A lone aspartate sits among the aromatic and basic side chains of the strands at this site on a HigB family toxin, part of a type II toxin-antitoxin system from a Parachlamydiaceae bacterium. The binder is an antibody Fv. All structures are computed rather than measured, as is every verdict on whether binding improves, weakens or holds.

Target: MRIITKRSITECWNRYPDSKPSLAIWEERMYMADCRNHEELKKIFSTADYIPNPYFKHLTLFNIKGNDYRLGVDIFFNTGHIFLKWFGKHSEYDNINFTKLSNEGFRLC

Starting design: VH: EVQLVESGGGLVQPGGSLRLSCAASGFTISFEEMSWVRQAPGKGLEWVASIYTRDGSTDYADSVKGRFTISADTSKNTAYLQMNSLRAEDTAVYYCARLSSWSDAFDLWGQGTLVTVSS VL: DIQMTQSPSSLSASVGDRVTITCRASQDINEVLAWYQQKPGKAPKLLIYSADRLQSGVPSRFSGSGSGTDFTLTISSLQPEDFATYYCQQSFFDVYTFGQGTKVEIK

Computed backbone of the complex, before any changes:
């Protein structure tokens, strides 16, 4: 599957250097994946969570470095495209207000 | 303050060359997709080129492919557009813009720099 | 290549009017579409992203809708500062494409 904004991952591990090995593994596995839906995705990434909400209709979350980090992406299975949306600590994810309409407080890294 | 400032525009003869600069401040281009978008006088917006600064991968509009080269120097926090074999139809205001990974849209634009290609 | 077609090319409207502009993509772009406002001599300003999401600082009279190939920008009650040219633009593919623009003029 194609990742549209790979440079955002580099910014993420510059902010969180200990996440780099796990993010690199995630990137490679996602590149090699050929999934048609979330059920097939979950066979490759057992902890992947599909969490649609008013702002991110295609939002899927992954655990990175165990439970230390969450990676949020939009997945468009019909075209095989993935847009990187958010990366941070699990506690930072728990504090996100998904009712905000601004990109200033919710920037990929 | 987050901003982009273009420079290097001017008058150039057909077949000539010109290098545009886009200096960023208030954020680091090292992890951004930087683009050039142009607008001919009285015309609409036309995307020209983009660079993903992480791996240096580039994309070009067909109208400029082979003549224009986008590049970035992350140590100077600056993107560039090298324009070669210039034609009259390249006459435009050239905007630098950042594609936001949050919105997948150009959320930050420079003021533009005018390039005039005439005899 | 992907083409973006706006309709109408221009329109005249009065303050207080509801204005609707459409954009059609030649291919499925899901909802990865933005709308920009541009006034003469100025850089474009982002209004709407992801088809229906309002950029920070943009008045709530602006709204967007659509998915796939057909998209709409609506100004619910036109204000004097809204006379401008509006562009749609797709970011779903690596070649970013603008519509030809829609000029909104005072009647």
């Amino acid at each position: 599957m194609r990742i549209i904004t790979k440079r955002s991952i580099t910014e993420c591990w510059n902010r969180y250097p200990d996440s780099k090995p796990s993010l690199a593994i995630w990137e490679e596995r996602m590149y090699m994946a050929d999934c048609r839906n979330h059920e097939e995705l979950k066979k490759i990434f057992s902890t992947a969570d599909y969490i649609p909400n008013p702002y991110f209709k295609h939002l899927t979350l992954f655990n990175i470095k165990g439970n230390d980090y969450r990676l949020g992406v939009d997945i468009f299975f019909n075209t095989g495209h993935i847009f990187l949306k958010w990366f941070g600590k699990h506690s930072e994810y728990d504090n996100i207000n998904f009712t905000k309409l601004s990109n200033e407080g919710f920037r990929l890294c | 303050e987050v901003q982009l400032v273009e420079s290097g525009g001017g008058l150039v003869q057909p077949g000539g060359s010109l290098r545009l600069s886009c200096a960023a401040s208030g954020f680091t281009i090292s992890f951004e997709e930087m683009s050039w978008v142009r607008q001919a006088p009285g015309k609409g917006l036309e995307w020209v080129a983009s660079i993903y600064t992480r791996d240096g991968s580039t994309d070009y509009a067909d109208s400029v492919k082979g003549r224009f080269t986008i590049s970035a120097d992350t140590s100077k926090n600056t993107a560039y557009l090298q324009m070669n074999s210039l034609r009259a139809e390249d006459t435009a205001v050239y905007y630098c813009a950042r594609l936001s990974s949050w919105s997948d849209a150009f959320d930050l634009w420079g003021q533009g720099t005018l390039v005039t290609v005439s005899s | 290549d992907i083409q973006m077609t706006q309709s109408p090319s221009s329109l005249s409207a009065s303050v207080g009017d509801r204005v609707t502009i459409t954009c059609r993509a030649s291919q499925d772009i899901n909802e990865v579409l933005a709308w920009y406002q541009q006034k003469p001599g100025k850089a474009p300003k982002l209004l709407i992203y992801s088809a229906d999401r309002l950029q920070s600082g943009v008045p709530s009279r602006f709204s967007g809708s659509g998915s796939g190939t057909d998209f709409t920008l609506t100004i619910s009650s036109l204000q004097p500062e809204d006379f401008a040219t509006y562009y749609c633009q797709q970011s779903f593919f690596d070649v970013y494409t603008f519509g030809q623009g829609t000029k909104v003029e005072i009647k």

Numbering is sequential along each chain, not by an antibody scheme. Binder residues carry VH or VL; the others are the target's.

## Trial 1: VH 102

VH W102L far outperforms the starting design in silico and becomes the baseline. The tryptophan lies against F56, S102, N103 and F106; leucine keeps the first two and trades the others for Y55 and L101. A compact, branched side chain probably fits better between these loops.

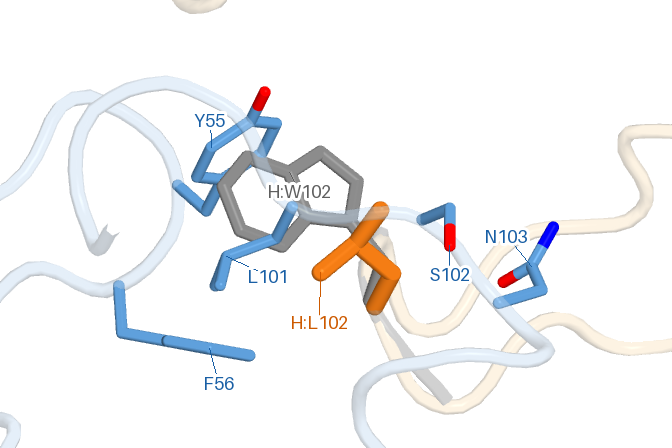
VH W102L near Y55, F56 and L101, with the old binder laid onto the new pose: old side chain gray, new orange, target blue. The close-ups each come from a single predicted structure, whose polar contacts are dashed; only those that persist from model to model count as bonds in the text.

## Trial 2: VH 98

VH R98Y underperforms the baseline badly in silico. Arginine forms a salt bridge with E104, whereas tyrosine finds no lasting partner. The pose shifts and VH S100 loses its hydrogen bond to N103, suggesting that the charge pair anchors CDR-H3.

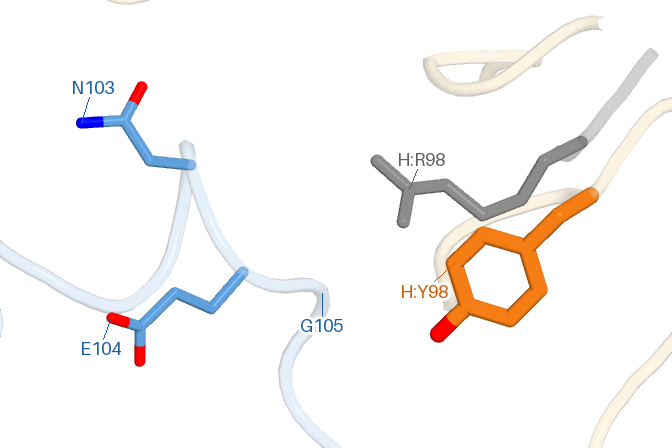
VH R98Y beside N103 and E104.

## Trial 3: VH 52 and VL 53

Together, VH Y52R/VL R53F underperform by a wide margin in silico. The tyrosine touches K6, R7 and E11, while its replacement reaches only K6. Phenylalanine rests on P54, Y55 and K57 but gives up a hydrogen bond to the P54 backbone. Either substitution could be responsible.

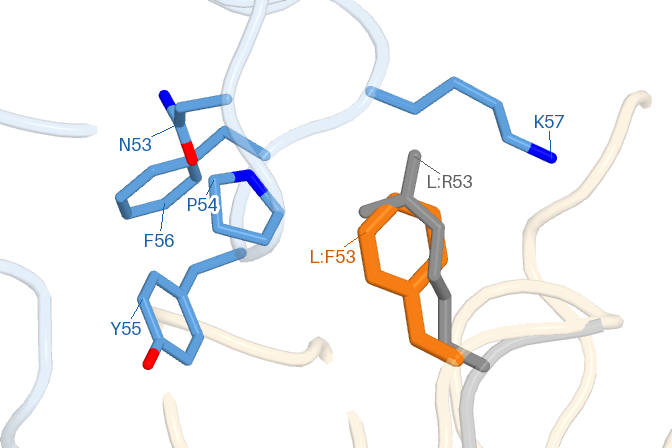
VL R53F with P54, Y55 and K57.

## Trial 4: VH 52 and 102

In silico, VH Y52E/L102M greatly underperforms the baseline. Glutamate exchanges the ring's broad packing for a salt bridge with R7, and methionine keeps leucine's partners. This trial cannot separate their effects.

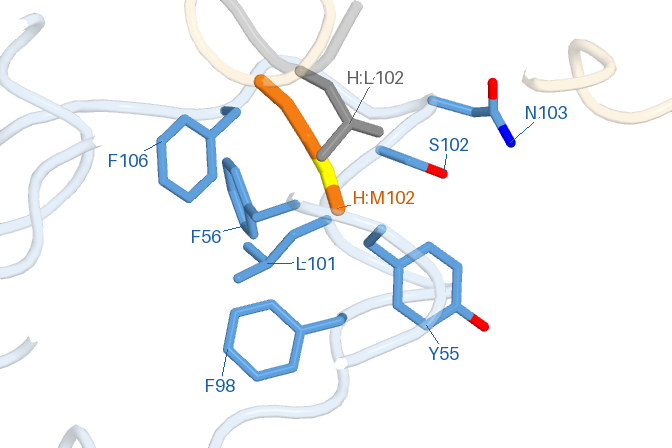
VH L102M among Y55, F56, L101 and F106.

## Trial 5: VH 55

VH D55R underperforms heavily in silico. Aspartate only grazes K6 and S8, and the variant cannot be placed reliably on the target. Repulsion near K6 is plausible, but there are no contacts to confirm it.

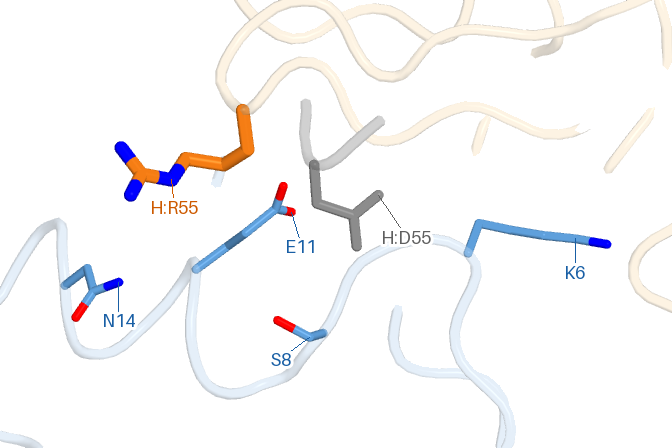
VH D55R near K6, S8 and E11.

## Trial 6: VH 102

On its own, VH L102M underperforms sharply in silico. Both side chains meet Y55, F56, L101 and S102, and only the packing of VL R53 on P54 disappears, so the contacts explain little. Flexible methionine may fit less snugly than leucine, and it could account for trial 4 by itself.

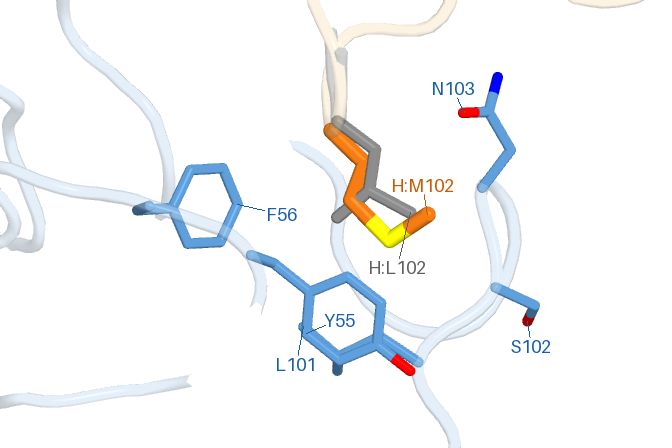
VH L102M with Y55, F56, L101 and S102.

## Trial 7: VH 101

VH S101I outperforms the baseline in silico and is carried forward. Isoleucine retains serine's backbone hydrogen bond to K85 and adds packing against R7, K85, F106 and L108. It probably fills a hydrophobic recess lined partly by the aliphatic stems of the two basic residues.

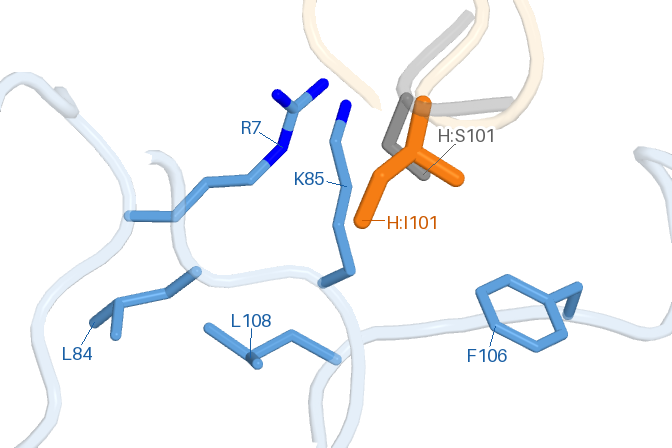
VH S101I among R7, K85, F106 and L108.

## Trial 8: VH 106

VH F106L matches the baseline in silico and is not kept. Neither side chain makes a persistent contact with the target, which fits the lack of effect.

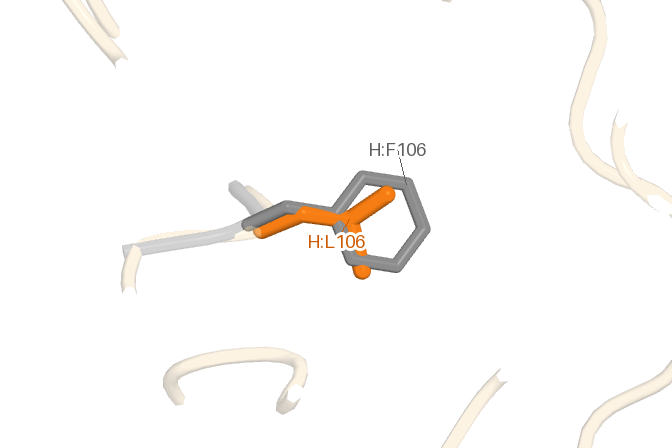
VH F106L, with no target residue close enough to draw.

## Trial 9: VH 57 and 107

With VH S57R/D107Q, performance in silico is about unchanged, and the baseline stands. Serine merely brushes K6, whereas arginine lies along it and hydrogen-bonds to its backbone. Glutamine, however, loses aspartate's hydrogen bond to N103. Gain and loss may cancel, or both may be minor.

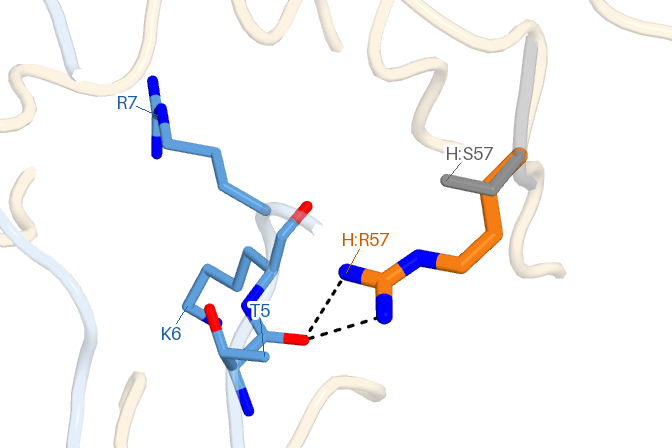
VH S57R beside T5, K6 and R7.

## Trial 10: VL 30

VL N30V strongly underperforms in silico. Valine still touches F76 and T79 but cannot make asparagine's hydrogen bond to T79. The bonds from VL D28 to N78 and VL E31 to H58 also vanish, so asparagine seems to support a polar network along CDR-L1.

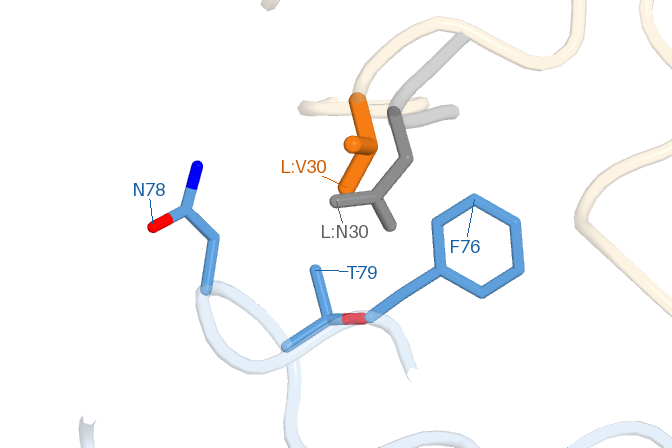
VL N30V with F76, N78 and T79.

## Trial 11: VH 54 and VL 93

The pair VH R54K/VL F93I outperforms in silico, and both substitutions join the baseline. Lysine stays against E11 without arginine's salt bridge, while VH Y52 gains packing and a hydrogen bond there. VL 93 has no stable target contact before or after. The tyrosine's closer engagement may be the benefit, but neither substitution can be credited alone.

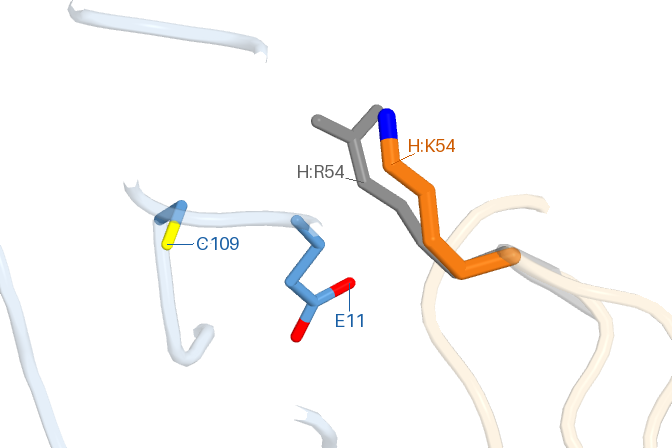
VH R54K near E11 and C109.

## Trial 12: VH 107 and VL 28

VH D107T/VL D28H comes out level in silico and is set aside. Threonine drops the hydrogen bond to N103 but also removes a negative charge close to E104. Histidine extends the packing at VL 28 from T79 to N78, with no evident net benefit.

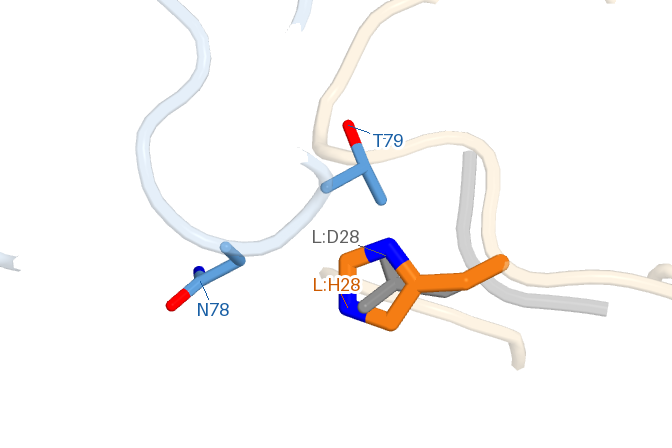
VL D28H beside N78 and T79.

## Trial 13: VH 27 and 55

In silico, VH F27N/D55E performs much like the baseline, which stays. Both original residues make only glancing contact. Asparagine now rests against E104, and glutamate hydrogen-bonds to S8 and the E11 backbone. Its proximity to the E11 carboxylate, and a lost salt bridge between VH E33 and R7, may offset these gains.

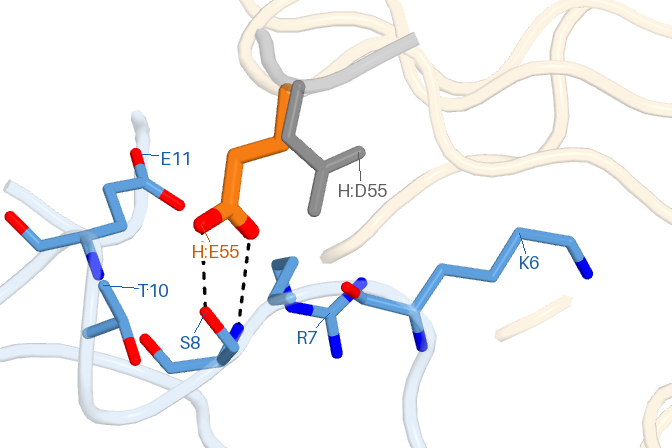
VH D55E with K6, S8 and E11.

## Trial 14: VH 58

VH T58D makes little difference in silico and is not adopted. Threonine only skims K6, and aspartate forms no lasting contact despite its complementary charge.

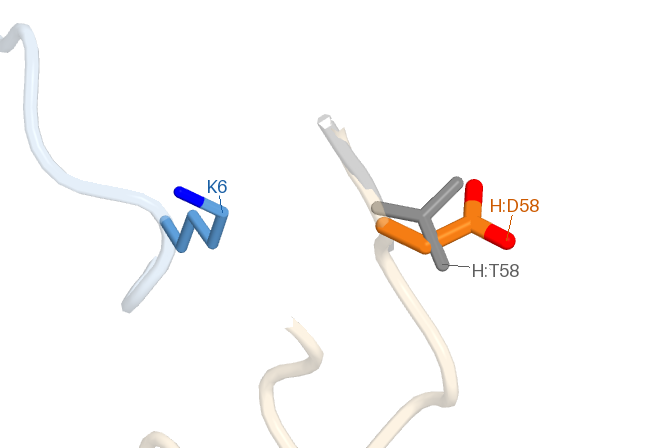
VH T58D near K6.

## Trial 15: VH 52

VH Y52D underperforms the baseline in silico. Aspartate still touches R7 and hydrogen-bonds to the S8 backbone, but lacks tyrosine's contacts with K6 and E11. K6 also loses its salt bridges to VH E33 and VH D59. A short acid apparently cannot replace the ring's reach.

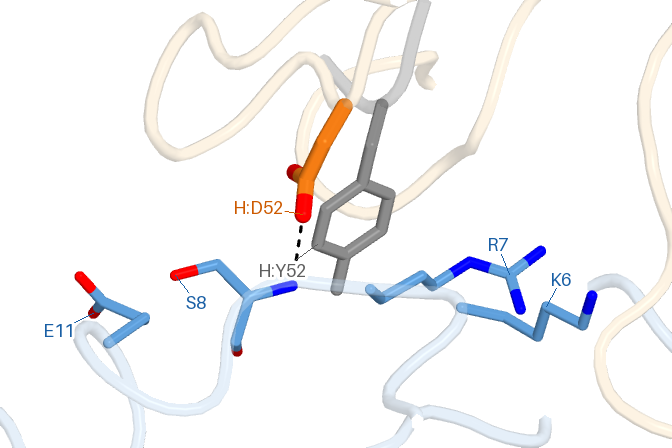
VH Y52D among K6, R7, S8 and E11.

## Trial 16: VH 104

VH D104Q is on a par with the baseline in silico and is left out. Glutamine preserves the packing on F83, shedding both a salt bridge with K85 and a like-charge approach to D74. Attraction and repulsion may roughly balance here.

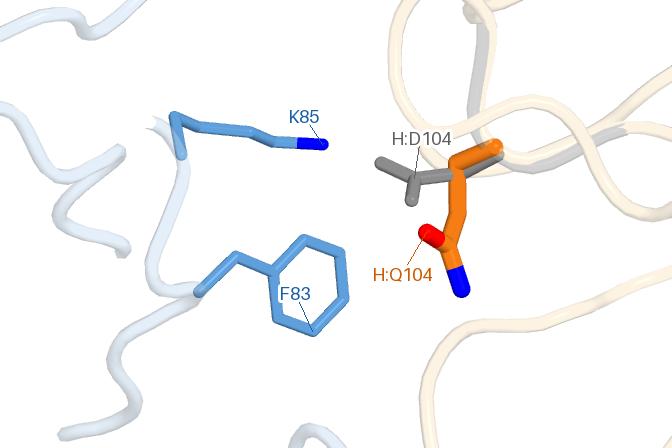
VH D104Q beside F83 and K85.

## Trial 17: VL 94

VL D94V is about neutral in silico, so the baseline remains. Aspartate lightly touches I4, T5 and K6, and valine just K6. The position seems too peripheral for a hydrophobic side chain to gain anything.

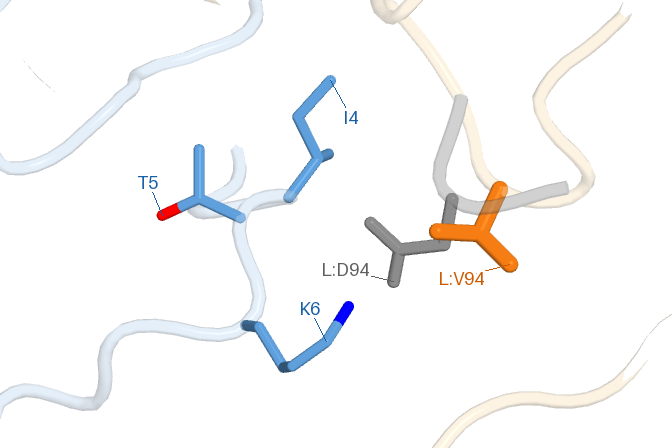
VL D94V near I4, T5 and K6.

## Trial 18: VH 52

Taken alone, VH Y52R underperforms severely in silico. Arginine lies against K6 and R7 but loses tyrosine's hold on E11, and both salt bridges from VH E33 break. With aspartate also doing worse, the position appears to need tyrosine's shape and hydroxyl more than either charge.

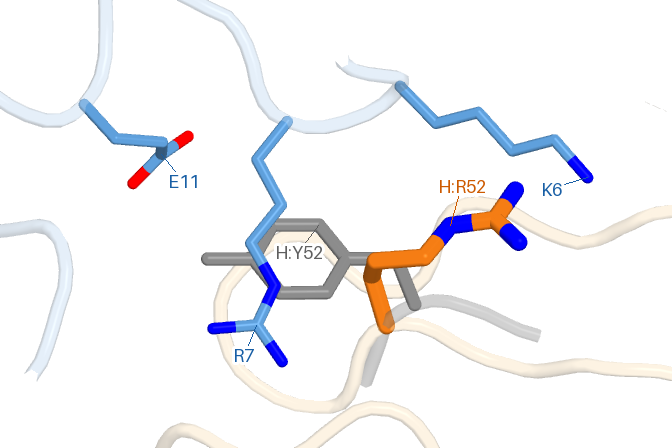
VH Y52R with K6, R7 and E11.

## What the target wants

The best design is the baseline from trial 11, carrying VH R54K/S101I/W102L and VL F93I. It far outperforms the start in silico, and its interface is predicted with confidence.

Final design: VH: EVQLVESGGGLVQPGGSLRLSCAASGFTISFEEMSWVRQAPGKGLEWVASIYTKDGSTDYADSVKGRFTISADTSKNTAYLQMNSLRAEDTAVYYCARLSILSDAFDLWGQGTLVTVSS VL: DIQMTQSPSSLSASVGDRVTITCRASQDINEVLAWYQQKPGKAPKLLIYSADRLQSGVPSRFSGSGSGTDFTLTISSLQPEDFATYYCQQSFIDVYTFGQGTKVEIK

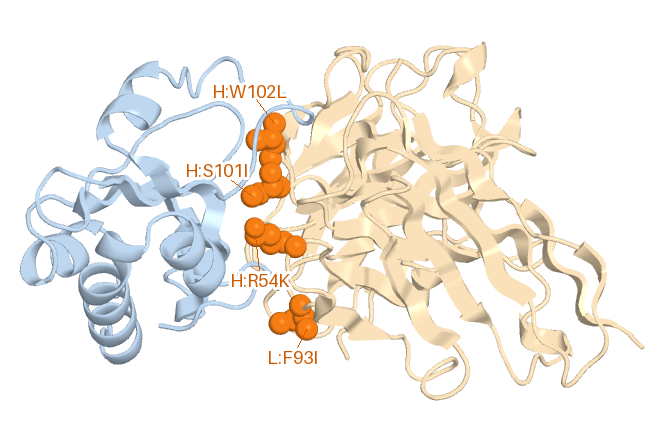
The final complex, target pale blue and binder pale orange, with side chains that differ from the start as orange spheres.

The predictions favor branched aliphatic side chains in CDR-H3: isoleucine at VH 101 against R7, K85, F106 and L108, and leucine at VH 102 against Y55, F56 and L101. Around these, they favor arginine at VH 98 to pair with E104, tyrosine at VH 52 to span K6, R7 and E11, and asparagine at VL 30 to hydrogen-bond with T79. VH K54 and VL I93 are supported only as a pair. VL V32 and VL F92 cover F76 and F83 in the model, though neither is varied.

The substitutions to avoid, by the same predictions, are tryptophan or methionine at VH 102, tyrosine at VH 98, a charge at VH 52, arginine at VH 55 and valine at VL 30. Added polar contacts at the rim bring no clear computed gain in the combinations tried, so the favored course is to refine the hydrophobic fit while preserving the polar anchors.